Predicted effects of sequence changes in a 68-residue minibinder against a WbuC-family cupin fold metalloprotein

The target is a cupin fold metalloprotein of the WbuC family from Eubacteriales.

Target sequence: MALQALYHDGEGYKPLVLTKEWQLAQLNTCESQYPENIKMLDQHDFTDETFTLVKGRAVLLTYDEKTKKGYLTVMQQGITYNVPQMVWHNIAMDQDTTVMITEGRDAHLKGFAQIPIPNEFYHSLQKKIETLWR

Starting binder sequence: MRRSNYPVLEIPLDGWDDEAVELAAEVLRAARAAGRLSVLERSYDEPTGDSESIRRALLRILRRIRRR

Modelled complex:
Amino acid sequence: MALQALYHDGEGYKPLVLTKEWQLAQLNTCESQYPENIKMLDQHDFTDETFTLVKGRAVLLTYDEKTKKGYLTVMQQGITYNVPQMVWHNIAMDQDTTVMITEGRDAHLKGFAQIPIPNEFYHSLQKKIETLWR
Amino acid sequence: MRRSNYPVLEIPLDGWDDEAVELAAEVLRAARAAGRLSVLERSYDEPTGDSESIRRALLRILRRIRRR
């Protein structure tokens, strides 16, 4: 069987490599991932999720529900960031941004929970993200 | 427990004033410009304390990045 060259030319998340246990996906900028539109945090209870910045600008948001502390991490090109299972997270993306993701099979469809971003953080989130990635 | 082998600056969603966030942005820009130097700066402690202590810690990180 010949080599497969795989790419996602559209917006949003697309799985490119699917195995029984894990998948590799490409996430391209879409409207729901702009800083002003980030409203929810996601959590996977069965898999870690890696994020590798290929081009553009992105910020990972993580939140520890036990301590009530949230953090922003500005991604650097070529660096892989691992979000361990059970960590609440999201990613803000600028225009023309590409992130490669690995995670457990079907994690984009099931096996996740969502909560809204705590109100105390919401009003300053966009400003902080846009300041940090300039 | 696996730990980072590349410097990670986590910016709290609360507790840092605007000047600290601006300094963090400058640190991050300098790290991008330095490339490999950011890898060499791994394991620095997260800035903590009052606003002046946080800003002072960020300036120390910035100076380390720029020395290379």

Nobody has measured binding for any design here; the structures and the effects described are all output from a structure prediction model.

Round 1 makes the change V8I in the starting design. V8 sits in the binder's N-terminal loop, where it only grazes the target's T73. Predicted affinity stays about where it was, so the starting design remains the best design so far. I8 grazes T73 just as V8 did. Both side chains are nonpolar and branched, and the modest extra bulk probably finds nothing new to touch.

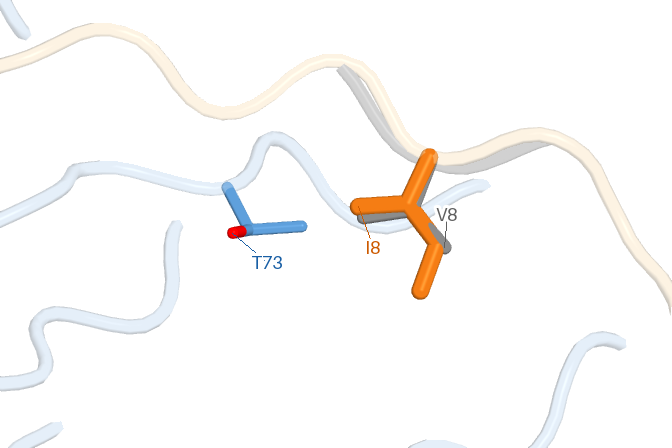
Close-up of V8I with the target's T73; here and in the other close-ups the old side chain is gray, the new one orange and the target's residues blue. Here and below, any dashes link polar atoms that lie close in one sampled model; the text counts only contacts that most of the models share.

Round 2 tests V21Q. V21 lies on the binder's first helix, where its side chain rests against T131 and L132 on a helix of the target. The change is predicted to diminish binding, and V21 is kept. Q21 has only a light touch on L132 left and no longer reaches T131 closely. A likely reason is that a polar side chain is a poorer partner for the nonpolar L132 than valine is.

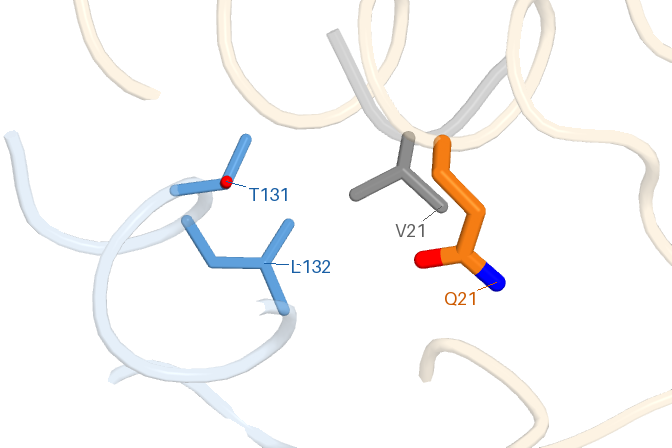
Close-up of V21Q with the target's T131 and L132.

Round 3 changes a loop residue, I11V. I11 pairs backbone to backbone with the target's L72 through a hydrogen bond, while its side chain lies against L132. Computed binding barely moves, and the best design so far still carries I11. V11 keeps both the backbone hydrogen bond and the contact with L132. Valine is slightly smaller but equally nonpolar, which probably explains why the swap is tolerated.

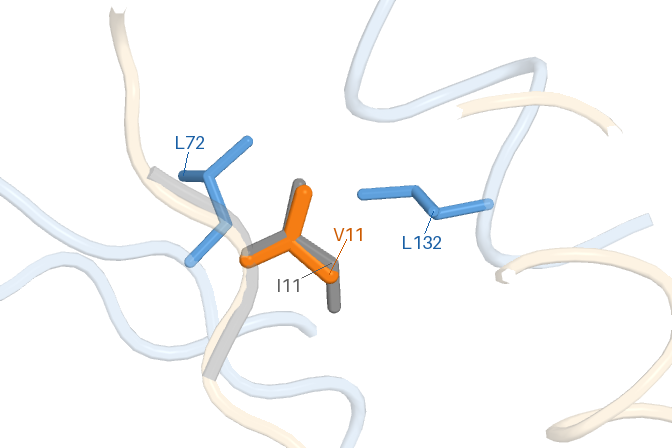
Close-up of I11V with the target's L72 and L132.

Round 4 is D14V, at the end of the same loop. D14 sits against the target's F121. The variant ranks level with the best design so far, which is left unchanged. V14 stays against F121 and also meets E120, and the neighboring L13 of the binder now touches Y71. Against that, the binder's R32 loses its side-chain hydrogen bond to the backbone of R134. These gains and losses may roughly cancel.

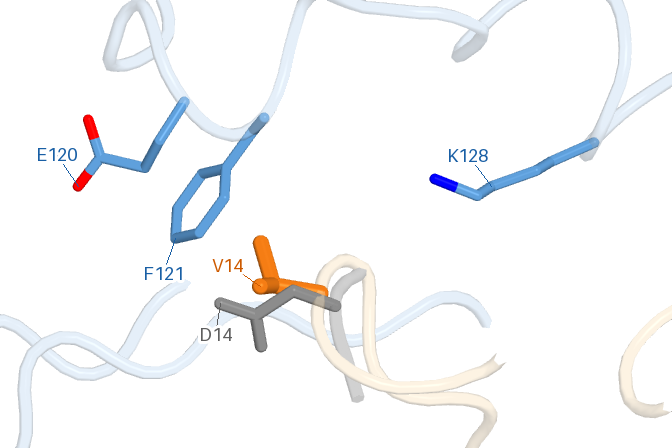
Close-up of D14V with the target's E120, F121 and K128.

Round 5 returns to the loop position next to T73 with V8L. As before, V8 makes only slight contact with that target residue. Again there is no real shift in predicted affinity, and V8 stays. L8 brushes T73 and now Y81 as well. Such loose contacts at the edge of the interface probably contribute little, whichever of these nonpolar side chains is present.

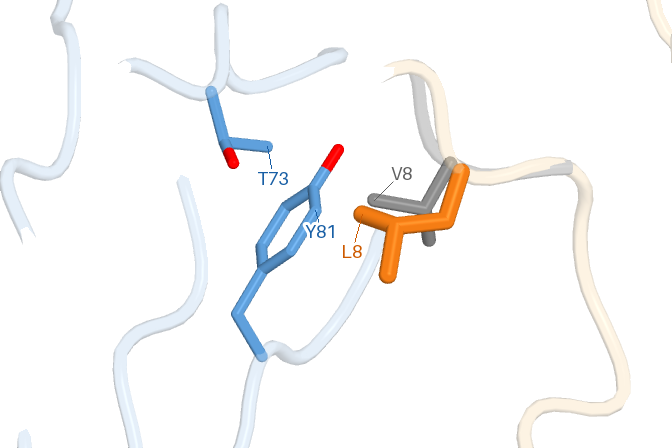
Close-up of V8L with the target's T73 and Y81.

Round 6 combines Y6N, A24V and R29K. In the loop, Y6 lies against the target's Q76 and I79. On the first helix, A24 only skims L132, and R29 rests against R134. Together the changes send computed binding down sharply, and none is carried forward. N6 and K29 have no lasting contact with the target, although V24 now sits against L132. The binder's A25 also loses T131, and its R32 loses the hydrogen bond to the backbone of R134. Losing the tyrosine's aromatic ring from I79 may be part of the cost, but the three changes cannot be separated here.

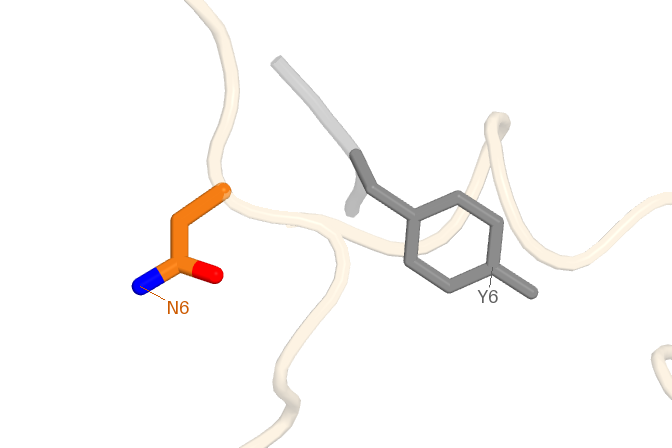
Close-up of Y6N, with the old binder laid onto the new pose; no target residue is close enough to be drawn.

Round 7 brings D14V back, together with L28Q and D45E. D14 touches the target's F121, L28 on the first helix lies against V74, and D45, in a loop, has no lasting contact. This combination is predicted to boost binding and becomes the best design so far. V14 stays against F121. Q28 keeps V74 and adds a hydrogen bond to Q76, while the binder's I11 now also meets L72. E45 remains clear of the target. D14V alone made no real difference, so the new polar contact at Q28 is a plausible contributor, though neither L28Q nor D45E has been tested alone.

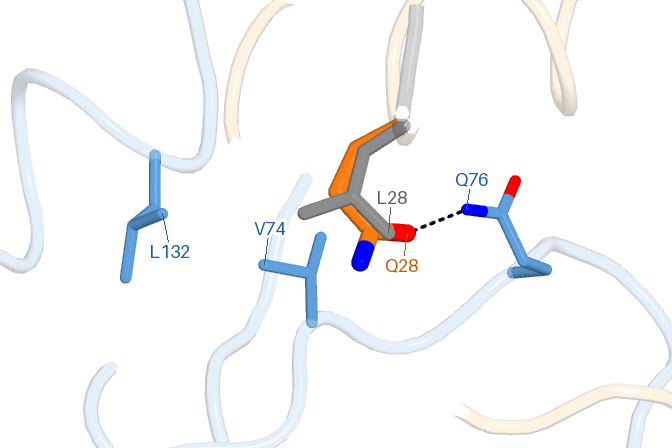
Close-up of L28Q with the target's V74, Q76 and L132.

Round 8 applies L9F, V14A and Q28S to this new best. L9, in the loop, lightly touches the target's L72 and T73; V14 rests against F121; Q28 lies on V74 and hydrogen-bonds to Q76. The trio ranks worse, and the round 7 design stands. F9 adds a faint touch on V74, and A14 still meets F121. S28 holds V74 but not the hydrogen bond to Q76, perhaps because serine is shorter than glutamine. Elsewhere the binder gains contacts, including a salt bridge from D18 to K127, yet they do not rescue the combination.

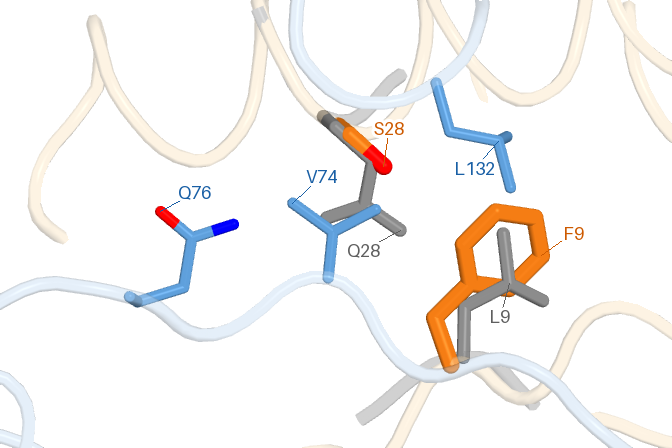
Close-up of Q28S and L9F with the target's V74, Q76 and L132.

Round 9 joins I11E, A31M and R32K. I11 contributes the backbone hydrogen bond to the target's L72 and nonpolar contact with L72 and L132. A31, on the first helix, skims Q76, and R32 sits near R57, a residue of the same charge. Predicted affinity falls by a large margin, so all three are dropped. The model no longer places this variant on the target with any confidence, so its contacts cannot be read. Putting a charged glutamate beside nonpolar L72 and L132 is a likely problem, but the blame cannot be assigned to one change.

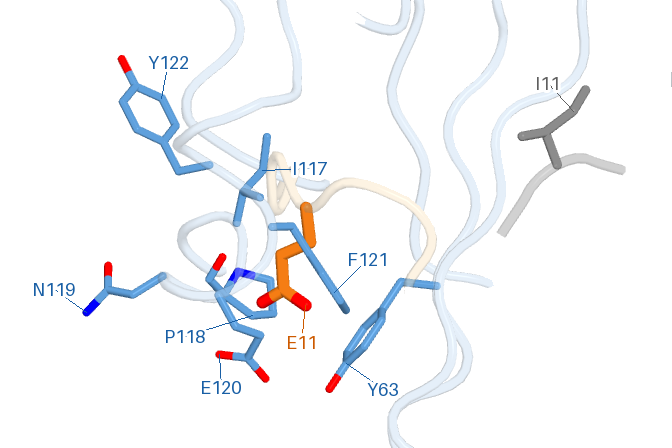
Close-up of I11E, with the variant laid onto the earlier design's pose, and the target's Y63, I117, P118, N119, E120, F121 and Y122.

Round 10 isolates one helix position with R32Q. In the best design so far, R32 lies near the target's R57, like charge facing like. The variant ranks far worse, and R32 is retained. Q32 now rests against Q76, Y6 gains contact and a hydrogen bond there, and D18 forms a salt bridge with K127. The binder's R29, however, no longer lies against R134. The contacts do not account for so large a drop, especially as the change removes a like-charge approach.

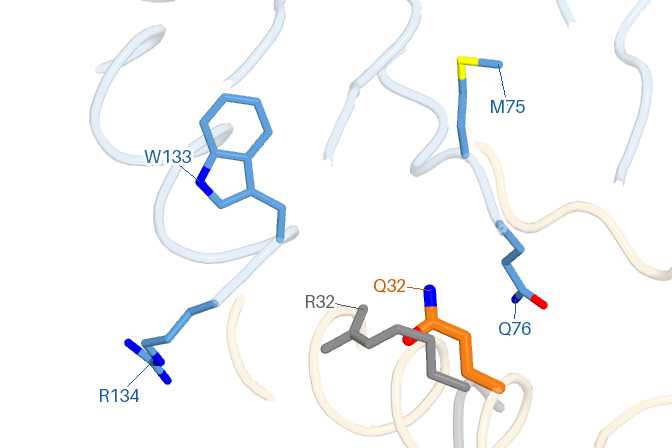
Close-up of R32Q with the target's M75, Q76, W133 and R134.

Round 11 tests Y6P alone. Y6 sits in the loop against the target's I79. Computed binding goes down, and the tyrosine remains. P6 makes no lasting contact with the target, while new contacts from D18 to K127 and from E22 to T131 fail to compensate. The simplest inference is that proline is too small to replace the aromatic surface tyrosine offers I79.

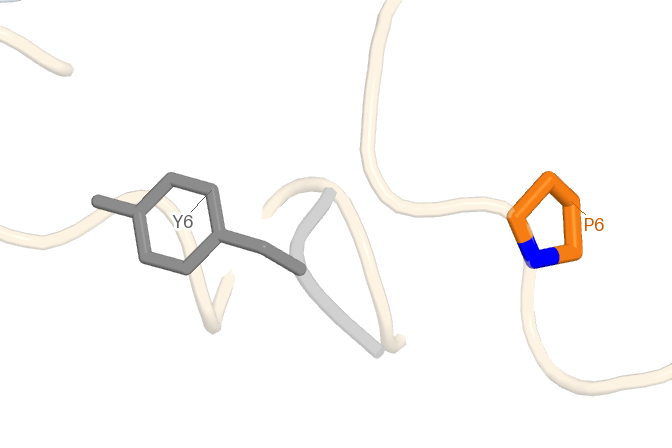
Close-up of Y6P, with the old binder laid onto the new pose; no target residue is close enough to be drawn.

Round 12 groups V8I, Q28L and A31V. V8 lightly touches the target's T73 and Y81, Q28 lies on V74 with a hydrogen bond to Q76, and A31 skims Q76. The set is predicted to diminish binding, leaving the best design so far as it was. I8 keeps only the light touch on T73, and V31 has no lasting contact. L28 still covers V74 but, being nonpolar, cannot hydrogen-bond to Q76 through its side chain. That loss may matter, although the binder's I11 also gives up its contact with L72.

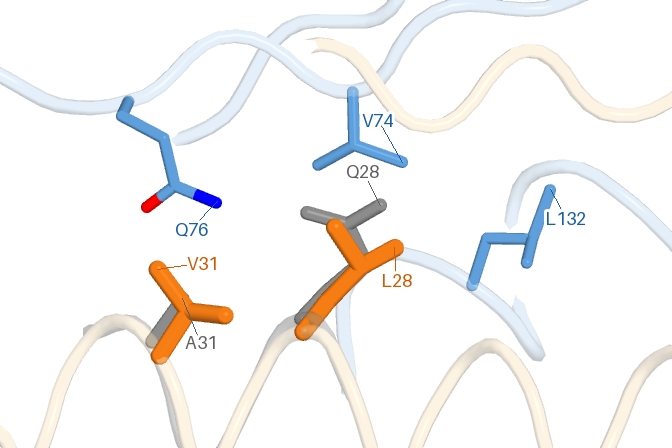
Close-up of Q28L and A31V with the target's V74, Q76 and L132.

Round 13 makes a single change on the binder's second helix, L37P. L37 has no lasting contact with the target. The variant ranks better and is now the best design so far. P37 lies against I79, and the binder's Y6 regains contact with Q76. With no other change present, the gain belongs to L37P, and the new nonpolar contact with I79 is its likeliest source.

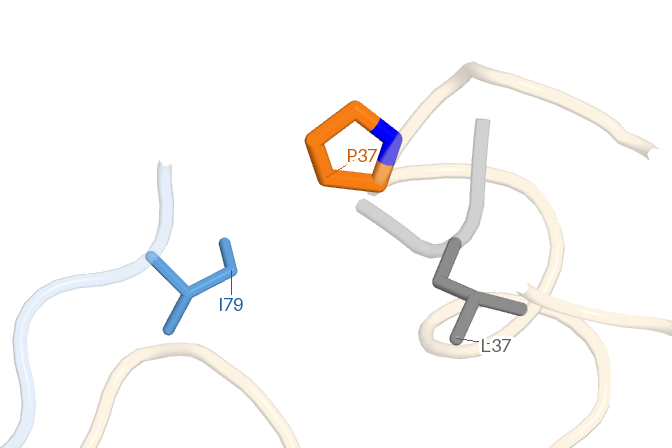
Close-up of L37P with the target's I79.

Round 14 tries E22Y on the first helix. In the current best, E22 forms a salt bridge with the target's R134. Predicted affinity drops steeply, and E22 stays. Y22 still lies against R134, but tyrosine has no negative charge to pair with the arginine, which probably hurts. Nearby, Q28 leaves V74 and R32 loses its hydrogen bond to the backbone of R134. New contacts from L13, D18 and V21 do not make up the difference.

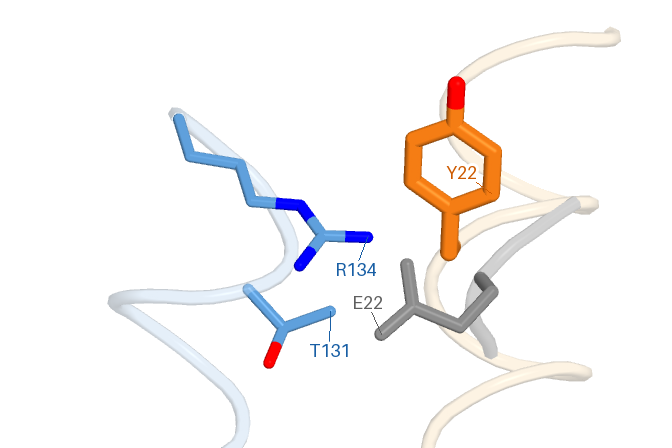
Close-up of E22Y with the target's T131 and R134.

Round 15 is R32F. R32 now hydrogen-bonds to the backbone of the target's R134 while still sitting near the like-charged R57. This change too ranks far worse, and is not adopted. F32 rests against Q76 instead. Phenylalanine's side chain cannot supply the lost hydrogen bond, a probable part of the penalty. The binder's Y6 and Q28 also lose their contacts with Q76, and P37 comes away from I79.

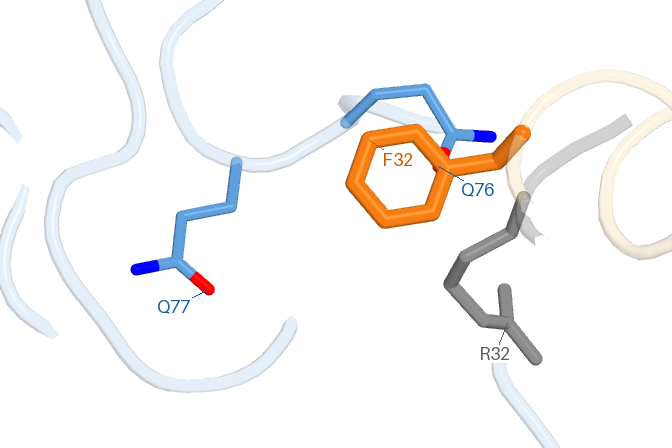
Close-up of R32F, with the old binder laid onto the new pose, and the target's Q76 and Q77.

Round 16 combines E10F, Q28M and R29L. E10 lies against the target's Y71 in the loop, and Q28 touches V74 and hydrogen-bonds to Q76. R29 rests against R134 and hydrogen-bonds to its backbone, despite the like charge. Computed binding declines, and the three changes are set aside. F10 stays on Y71 and M28 touches both V74 and Q76, but L29 merely skims R134. Swapping polar side chains for nonpolar ones removes two hydrogen bonds, a reasonable though unproven cause.

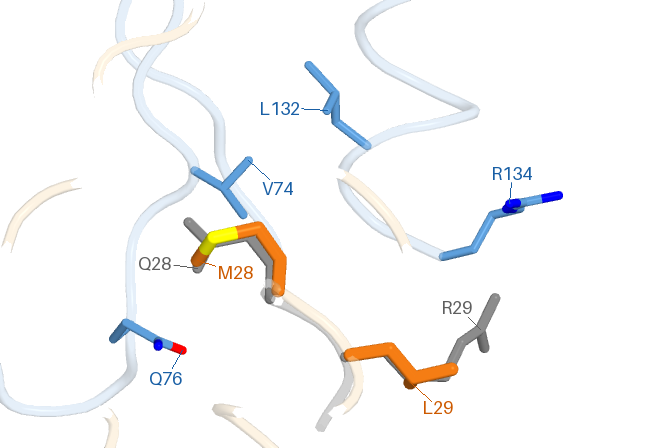
Close-up of Q28M and R29L with the target's V74, Q76, L132 and R134.

Round 17 trims a loop side chain with L9A. L9 makes only faint contact with the target's L72 and T73. Even so, the change is predicted to diminish binding greatly, and L9 is kept. A9 has the same faint contacts, and L13 even gains Y71, so the interface does not explain the result. Leucine's larger nonpolar side chain may matter within the binder itself, but that is only a guess.

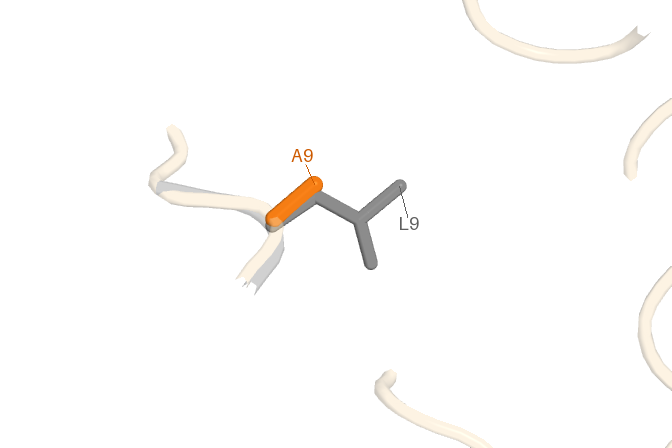
Close-up of L9A; no target residue is close enough to be drawn.

Round 18 makes the change E22D. E22 holds the salt bridge to the target's R134. The variant ranks worse, and the glutamate remains. D22 only skims T131 and makes no salt bridge. Aspartate carries the same charge on a shorter side chain, so reach is the likely difference.

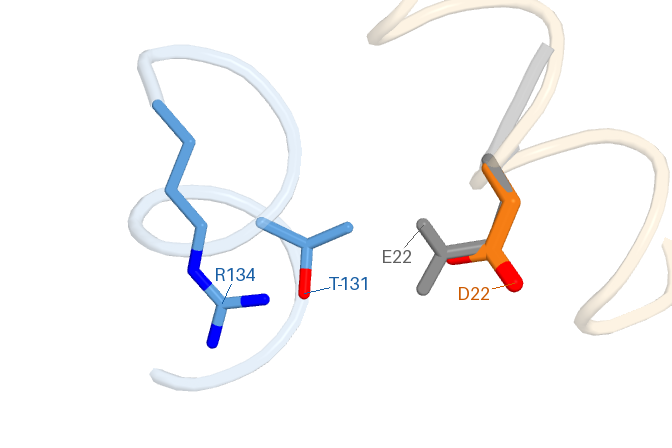
Close-up of E22D with the target's T131 and R134.

The best design overall is therefore the one from round 13. It differs from the start by D14V, L28Q, L37P and D45E, and its predicted affinity is far higher.

Final binder sequence: MRRSNYPVLEIPLVGWDDEAVELAAEVQRAARAAGRPSVLERSYEEPTGDSESIRRALLRILRRIRRR

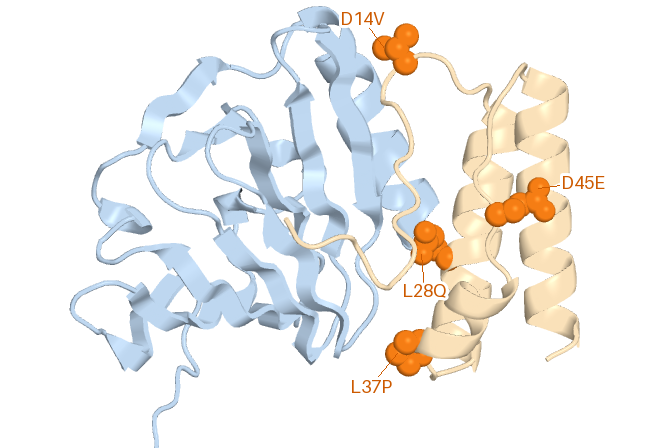
The whole final complex, with the target pale blue, the binder pale orange and the side chains that differ from the start shown as orange spheres.

Taken together, the predictions favor a binder that lays a nonpolar loop along the target's strand residues 70 to 72 and sets a helix with polar, charged and nonpolar positions beside its C-terminal end. In the loop, position 11 wants a nonpolar side chain against L72 and L132: isoleucine and valine serve equally, while glutamate appears only in a combination that fails badly. L13, never varied, touches L61, G70, L72 and F121 and is best left alone. Position 6 favors tyrosine against Q76 and I79, and position 9 favors leucine over alanine for reasons the contacts do not show. Position 8 accepts valine, isoleucine or leucine.

On the first helix, position 21 should stay nonpolar to suit L132. Position 22 wants glutamate, with both the charge and the length to reach R134. Position 32 wants arginine, despite R57 nearby; glutamine and phenylalanine both cost a great deal. Glutamine at 28, touching V74 and bonding to Q76, looks favorable, as serine, leucine and methionine all appear in weaker designs, but always alongside other changes. The same doubt applies to keeping arginine at 29. On the second helix, proline at 37 is supported by a test of its own and adds contact with I79.

What the predictions advise against is a polar side chain at 21, a shortened or uncharged one at 22, and the loss of tyrosine at 6 or arginine at 32. New contacts elsewhere, such as D18 with K127, repeatedly fail to offset such losses.